Designing a minibinder against a MaoC-like protein

The target, a MaoC-like domain-containing protein from a Chloroflexota bacterium: MNAAKPVTAATVHAGQELPGFQRAITGMIMRTRQWHGTNIVHSDPAMAARQGMKKPPATGQISAAYIQEMCVAFLGEAMFFNSLLDVRFRRPVFEDERLAIGGTVAEVTPQPGGKKIAIHAWAKNQDGVEVTTARIEAFLPEKK

The starting 76-residue binder: GDLKIKVVIEKDEDGDLVVRKRVSGPFKEKNRDKILKILSAPFDLDLPIDEKNVERDEDGFISDIKQRIIVTIDNN

Structure prediction before any mutation:
């Protein structure tokens, strides 16, 4: 089975698109412990509902995990070694929304032994609103 | 050497919640799944918010937070 190979120092370039995808936000996803962890009391959707929202929002953490999934596919091992993921949660996400996950290589800087890269990534809802944005920094060694 | 994942949770100047994760140290393949679980938090891992680092408004929503978590993965 041939999986897509992660980017390398030889193949990376500014403007390069990451392998994006789309995900539907379903009620099942919003209600599982996986998305809320043991701190559900501190991000309790029922609290949001008591504040007049029509339905509980998903935590922003779902979109961050999708962005991270894309970055692991693109960076491979480089995601696990001397990387930075800086995520900003700009808008809530609700059940029945669709997120388009994408990113581009914003900068490529030659350095001894390889290249430092910066990635701009996003999750956009069905209306094109960037509900989550991220910056990823990583180092791609020139030879393995 | 050990691999470390530093997680910072804070609000920025515009009031947006920021989660920053920095991975440093050597990677070993045997730890791939464990690292993925930590990087996928809050998906798979309980990274509990420590109430000592949280301010809440009258309605119970977080008005400010600053928390740092360091996870060390032993390569032995």
């Amino acid at each position: 089975m041939n999986a897509a190979k992660p980017v390398t120092a030889a193949t990376v370039h500014a403007g390069q698109e990451l392998p994006g995808f789309q995900r539907a936000i379903t009620g099942m996803i919003m209600r599982t412990r996986q998305w809320h962890g043991t701190n559900i009391v501190h991000s309790d959707p029922a609290m949001a509902a008591r504040q007049g929202m029509k339905k509980p929002p998903a935590t922003g953490q779902i979109s961050a995990a999708y962005i991270q999934e894309m970055c692991v596919a693109f960076l491979g091992e480089a995601m696990f070694f001397n990387s930075l993921l800086d995520v900003r949660f700009r808008r809530p996400v609700f059940e029945d929304e669709r997120l388009a996950i994408g990113g581009t290589v914003a900068e490529v800087t030659p350095q001894p032994g390889g290249k430092k890269i910066a990635i701009h990534a996003w999750a956009k809802n069905q209306d094109g609103v960037e509900v989550t944005t991220a910056r990823i920094e990583a180092f791609l060694p020139e030879k393995k | 050497g050990d691999l470390k994942i530093k997680v910072v949770i804070e609000k920025d100047e515009d009031g947006d919640l920021v989660v920053r994760k920095r991975v440093s140290g050597p990677f070993k393949e045997k730890n791939r799944d464990k690292i993925l679980k930590i990087l996928s938090a809050p998906f798979d891992l309980d990274l509990p918010i420590d109430e000592k680092n949280v301010e809440r408004d009258e309605d119970g929503f977080i008005s400010d937070i600053k928390q740092r978590i360091i996870v060390t993965i032993d390569n032995n």

The site combines an exposed strand with neighbouring helices and loops. The binder's second strand pairs with the target backbone from Asn82 to Phe89, while its Asp12, Asp16 and Arg20 form salt bridges with target Arg88, Arg90 and Asp86, respectively. The binder's first helix rests against target Phe80, Gln68 and Gln61, and its loop residue Phe61 lies on target Met47 and Gln51.

All structures and binding changes described here are predicted by computation, not measured. Each variant is made from, and compared with, the best design so far, called the template. Residues belong to the binder unless marked as the target's.

1. Q: What does S40N do in the first helix? A: It is predicted to boost binding. Ser40 only grazes target Ala65 and Gln68, whereas Asn40 hydrogen-bonds to that glutamine, probably because its longer amide side chain can reach a partner that serine cannot. Elsewhere, Ile49 settles against target Trp35 and Arg56 against target Thr38. This variant becomes the template.

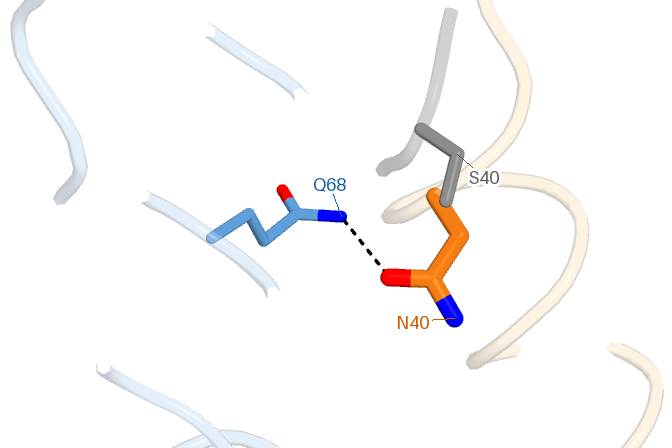
S40N beside target Gln68, with the old side chain in gray, the new one in orange and target residues in blue. Only one of the repeated predictions is pictured each time, with dashes for its possible hydrogen bonds; the description keeps to bonds found in a majority of the models.

2. Q: How does L39R, one position earlier, fare? A: The result is a predicted loss. Leu39 lies against target Phe80 and makes a backbone hydrogen bond to target Gln68, while Arg39 merely brushes the phenylalanine. Contacts of Arg56 with target Thr38 and of Phe61 with target Met47 also disappear. In this setting, arginine seems to give up hydrophobic packing without finding a polar partner. The template is unchanged.

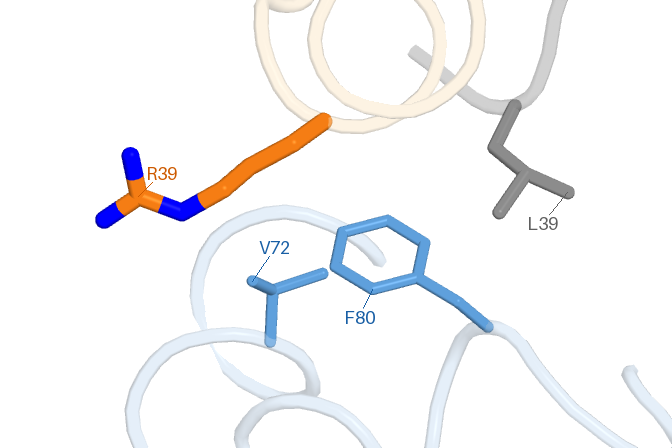
L39R near target Val72 and Phe80, with the old binder laid onto the new pose.

3. Q: What happens with R20E + V23I + F43M, spanning the second strand and first helix? A: A large loss is predicted, with no reliable bound pose. In the template, Arg20 pairs with target Asp86, Val23 joins the strand pairing and touches target Phe80 and Phe81, and Phe43 grazes target Gln61. Glutamate facing an aspartate could be repulsive, but its effect cannot be separated from the others. None is kept.

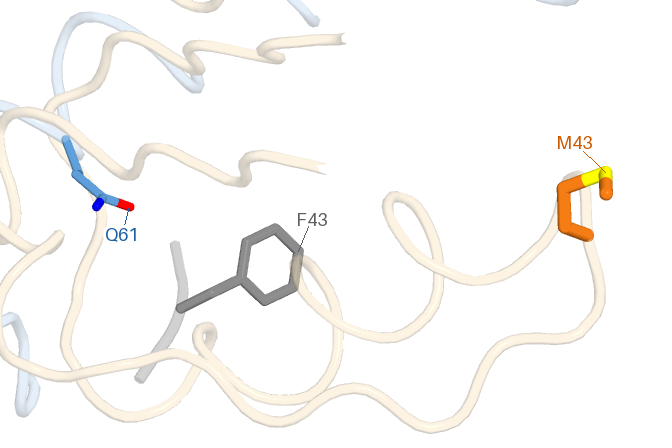
F43M near target Gln61, with the variant laid onto the template's pose.

4. Q: What comes of L3Y + A41L + D44Q, in the first strand and helix? A: Predicted binding stays about level. Leu3 scarcely reaches target Phe80, whereas Tyr3 rests on it and hydrogen-bonds to its backbone. However, Gln44 gives up the aspartate's salt bridge with target Arg33, and Gly25, Ile35 and Leu39 lose contacts. Position 41 has no steady partner either way. Gains and losses may cancel, and the template stays.

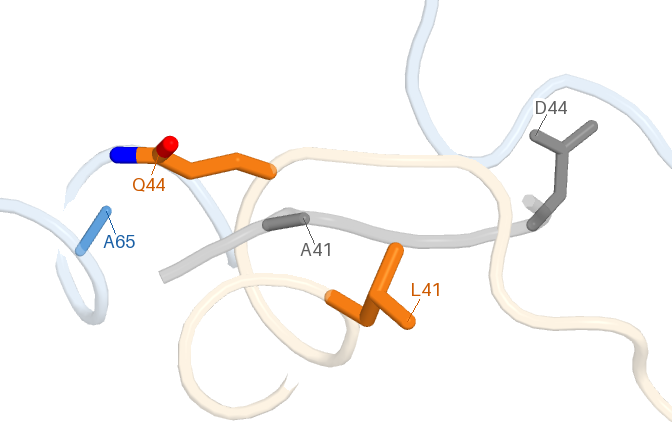
D44Q and A41L near target Ala65, with the old binder laid onto the new pose.

5. Q: What is the effect of K11L + K21M, in the first and second strands? A: This variant is predicted to bind more tightly. Position 11 has no lasting target contact before or after, and position 21 keeps its backbone pairing with target Leu85. Asp12 gains a salt bridge to target Arg90. Removing positive charge may help near an arginine-bearing strand, but the contacts do not show which replacement matters. Both are carried forward.

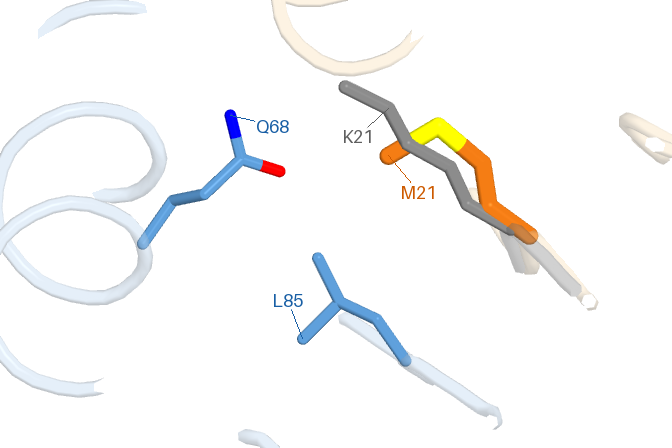
K21M with target Gln68 and Leu85.

6. Q: How do the charge-preserving replacements D12E + R56K perform? A: They are predicted to diminish binding. Asp12 bridges target Arg88 and Arg90, but Glu12 holds only Arg88. Position 56, in the third strand, has no steady contact in either design. The pose shifts, bringing Leu45 onto target Gln61 and taking Phe61 off target Met47 and Gln51. Aspartate's shorter reach may fit the arginines better, though it is not isolated here. The template stands.

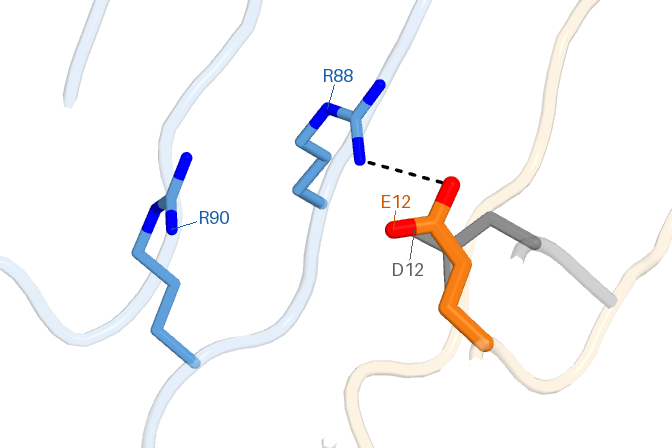
D12E with target Arg88 and Arg90.

7. Q: What about V18I + R56D, in the second and third strands? A: The pair is predicted to be very damaging, and no dependable pose emerges. Val18 lies against target Arg88 in the template, while Arg56 has no steady partner. Extra bulk in the paired strand or the charge reversal could be responsible, but the contacts do not settle it. Both are dropped.

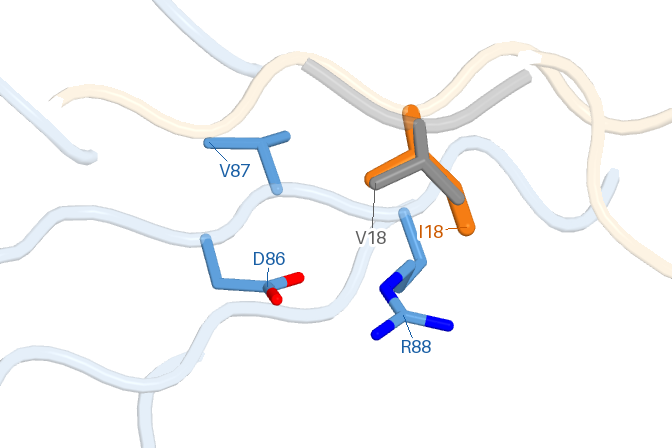
V18I near target Asp86, Val87 and Arg88, with the variant laid onto the template's pose.

8. Q: How does the binder respond to R20L + F43W + D44G? A: The predicted loss is large, and the binder cannot be placed with confidence. Leucine cannot reproduce Arg20's salt bridge to target Asp86. Phe43 sits among target Gln61, Ala64, Gln68, Leu85 and Phe89 in this template, where tryptophan may be too bulky. Glycine could loosen the helix at Asp44, whose backbone bonds to target Arg33. Any of these could contribute, and none is retained.

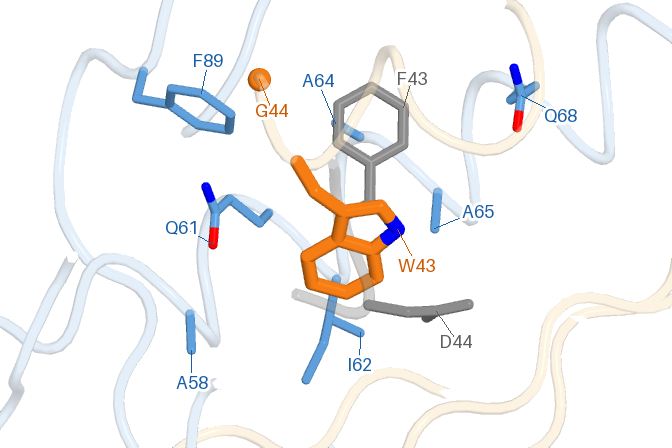
F43W and D44G among target residues including Gln61, Ala64, Gln68 and Phe89.

9. Q: Where does L3K + D44N + F61I lead? A: Binding is predicted to be much weaker, with no trustworthy pose. In the template, Leu3 skims target Phe80, Asp44 bonds through its backbone to target Arg33, and Phe61 covers target Val41, Met47 and Gln51. Isoleucine may cover that patch less well than a flat ring, although the other replacements could also matter. The template remains.

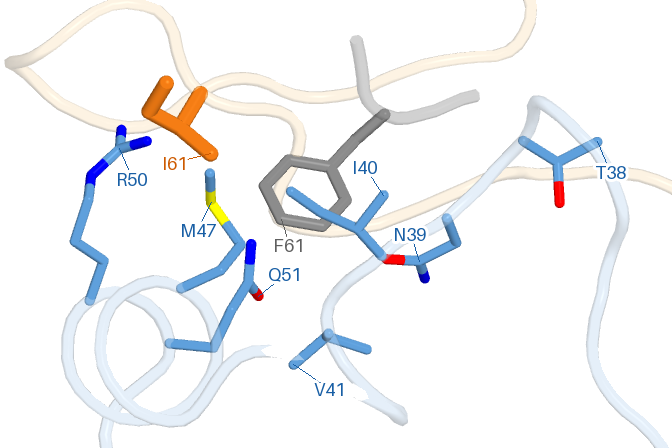
F61I near target Val41, Met47 and Gln51, with the variant laid onto the template's pose.

10. Q: What does the charge reversal E55K do in the third strand? A: It is predicted to be tolerated, with little change. Neither glutamate nor lysine makes steady contact with the target, which probably explains the indifference. The template keeps Glu55.

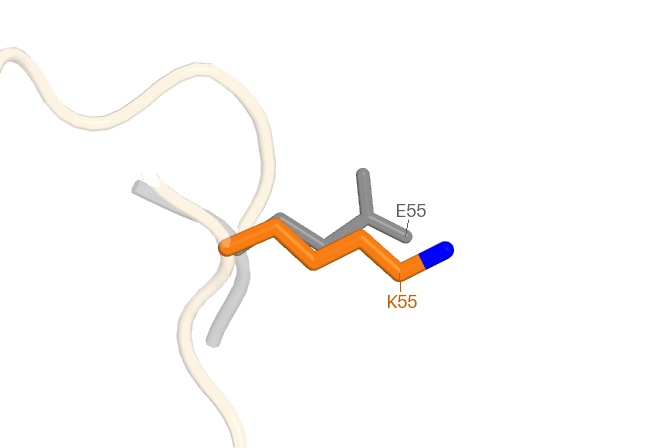
E55K, with no target residue close enough to be drawn.

11. Q: And L36E, in the first helix? A: Predicted binding is essentially unchanged. Glu36 rests on target Phe80 just as Leu36 does. The hydrocarbon part of glutamate may supply enough packing while its charged tip stays in solvent. Leu36 is retained.

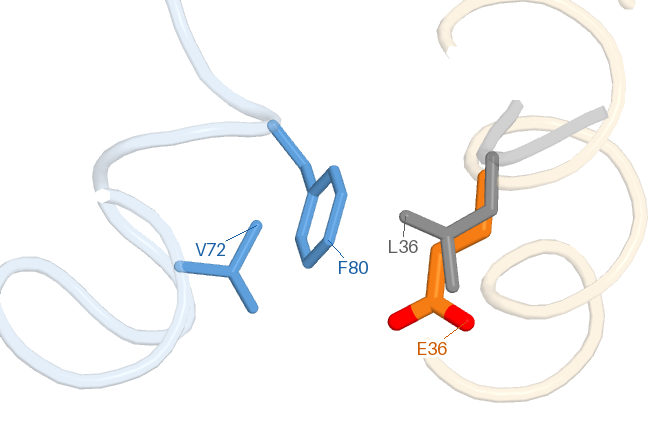
L36E with target Val72 and Phe80.

12. Q: What follows from R56H alone? A: The predicted effect is neutral. Neither side chain holds a steady target contact, so arginine appears dispensable here, though that does not show that lysine or aspartate is harmless. The template does not change.

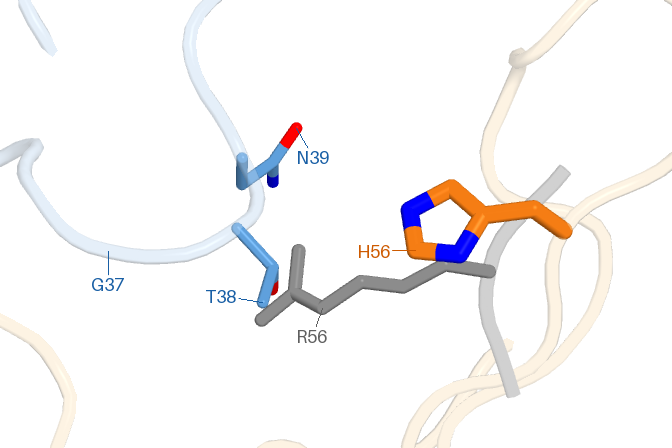
R56H near target Gly37, Thr38 and Asn39.

13. Q: How does R22T + P26L + I62W turn out, altering the second strand and two loops? A: It brings a large predicted loss and no credible pose. In the template, Arg22 lies along target Leu84, Pro26 has no steady contact, and Ile62 just reaches target Trp35. Lost strand packing, a looser loop or crowding by the new tryptophan are all possible causes. The variant is set aside.

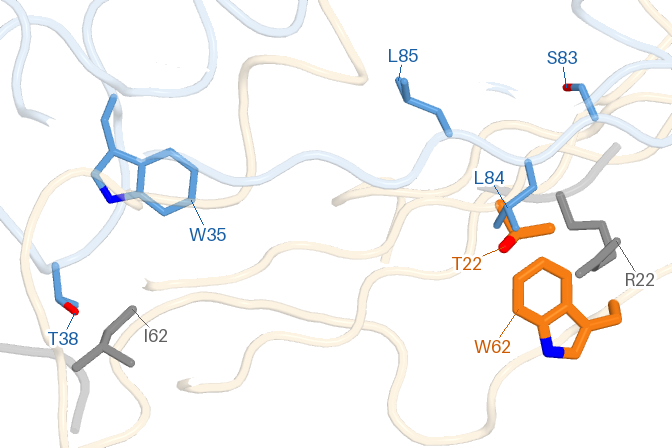
R22T and I62W with target Trp35, Thr38, Ser83, Leu84 and Leu85.

14. Q: What does L39R + P42A + E55K do? A: It is predicted to boost binding greatly. Leu39 touches only target Phe80, whereas Arg39 hydrogen-bonds to target Gln68, Ser83 and the backbone of Met79, and also packs against Gln68 and Met79. Leu36 gains contact with target Gln68. Positions 42 and 55 have no steady contacts before or after.

Since L39R alone gives a predicted loss in variant 2 and E55K alone is neutral, context seems decisive. Replacing proline may relax the helix and let the arginine reach its partners, but the template has also acquired K11L + K21M since variant 2, so no single replacement earns the credit. This variant becomes the template.

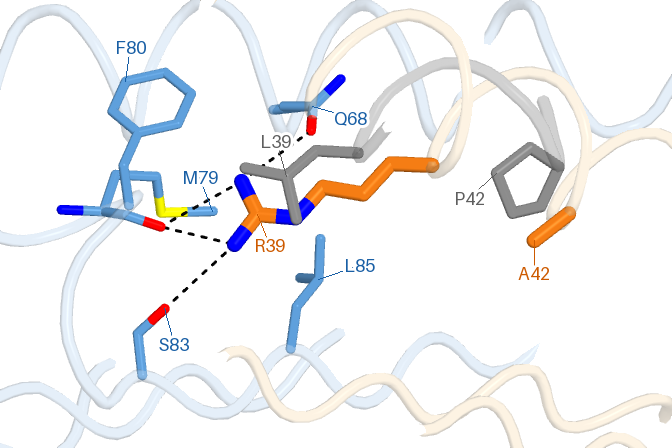
L39R and P42A with target Gln68, Met79, Phe80, Ser83 and Leu85.

15. Q: What is the result of D12Y + F43I? A: The variant is predicted to bind more weakly. Tyr12 leans on target Arg88 but cannot make the aspartate's salt bridges, although Asp16 picks one up with that arginine. Ile43 keeps target Gln61 and Ala64 but loses Phe43's contacts with target Leu85, Val87 and Phe89. Arg39 also loses its bond to target Gln68. Both the lost charge and the smaller side chain plausibly contribute. The template is kept.

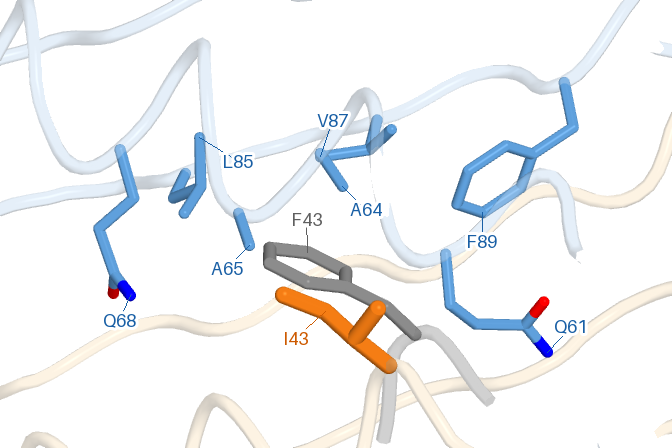
F43I with target residues including Gln61, Ala64, Leu85, Val87 and Phe89.

16. Q: How does L36M + R39H + N40H, all in the first helix, compare? A: It is predicted to diminish binding sharply. Met36 keeps target Phe80 but leaves Gln68. His39 still bonds to target Gln68 yet misses Met79 and Ser83, probably for lack of arginine's reach. His40 bonds to target Gln61 instead of Gln68, and Phe43 loses contact with that same Gln61. The polar network thins, and none of these replacements is adopted.

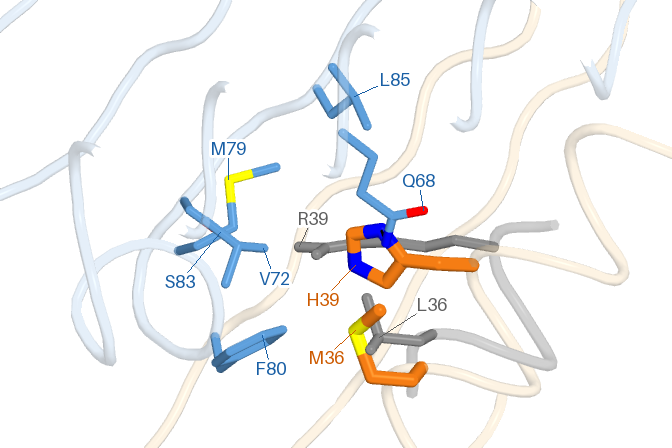
R39H and L36M with target residues including Gln68, Met79, Phe80 and Ser83.

17. Q: What happens when M21K + I35V + R39L restores two starting residues and shortens another? A: A large loss is predicted. Lys21 keeps the backbone pairing with target Leu85, but Val35 barely reaches target Phe80, on which Ile35 rests. Leu39 returns to that phenylalanine, giving up the arginine's hydrogen bonds. Leu36 also leaves target Gln68, and Phe43 leaves target Phe89. This fits an important role for Arg39 without isolating it. The template holds.

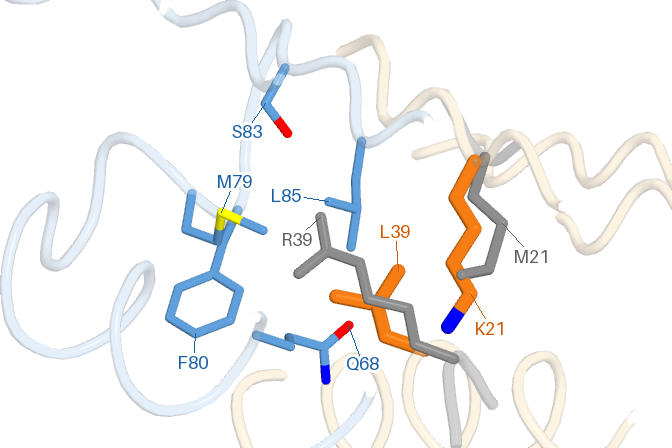
R39L and M21K with target Gln68, Met79, Phe80, Ser83 and Leu85.

18. Q: What do M21A + L45Y do, in the second strand and a loop? A: They are predicted to be strongly damaging. Ala21 retains the backbone pairing with target Leu85. Leu45 has no steady contact, and Tyr45 only skims target Gly37, Thr38, Asn39 and Gln61. Arg39 gains a bond to the backbone of target Ser83 but loses the one to Gln68, while Asp12 loses target Arg88 and Arg20 loses target Leu84. Methionine may support its neighbours, or tyrosine may displace them; the cause is unresolved. Neither replacement is kept.

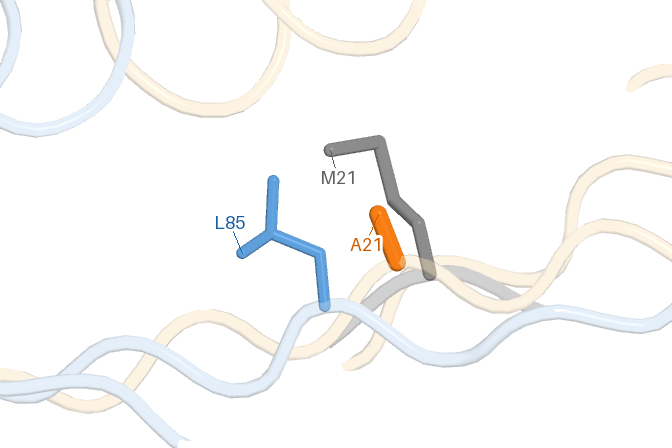
M21A with target Leu85.

The best design overall is variant 14, carrying K11L + K21M + L39R + S40N + P42A + E55K. It has a confidently modelled interface and is predicted to bind much more tightly than the starting binder.

Its sequence: GDLKIKVVIELDEDGDLVVRMRVSGPFKEKNRDKILKIRNAAFDLDLPIDEKNVKRDEDGFISDIKQRIIVTIDNN

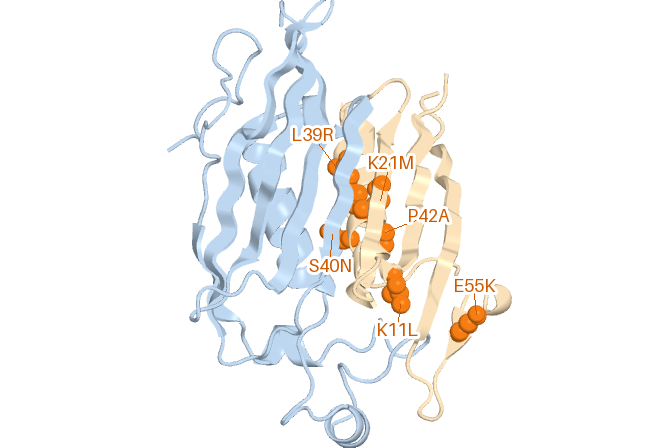
The final complex, with the target in pale blue, the binder in pale orange and side chains that differ from the start as orange spheres.

What does this target want from a binder? The predictions favor a strand, positions 17 to 23, paired with the target backbone from Asn82 to Phe89. Around it they favor complementary charges: aspartates at 12 and 16 for target Arg88 and Arg90, and arginine at 20 for target Asp86.

On the helix, they favor an amide at 40 for target Gln68 and a long hydrogen-bond donor, arginine, at 39 for target Gln68, Met79 and Ser83. That arginine is predicted to be advantageous only in the combination that includes Ala42 and Met21. Phe43 fills the patch formed by target Ala64, Leu85, Val87 and Phe89, while Phe61 covers target Val41, Met47 and Gln51. Phe27, Arg32, Ile35 and Leu36 surround target Phe80, with glutamate tolerated at 36 in an earlier template. Lysine at 55 and histidine at 56 make little predicted difference on their own.

The predictions argue against removing the charges at 12 and 20, lengthening Asp12, replacing Phe43 or Phe61, and shortening Met21 or Arg39. These cautions come from combined replacements, so each is an inference about that position.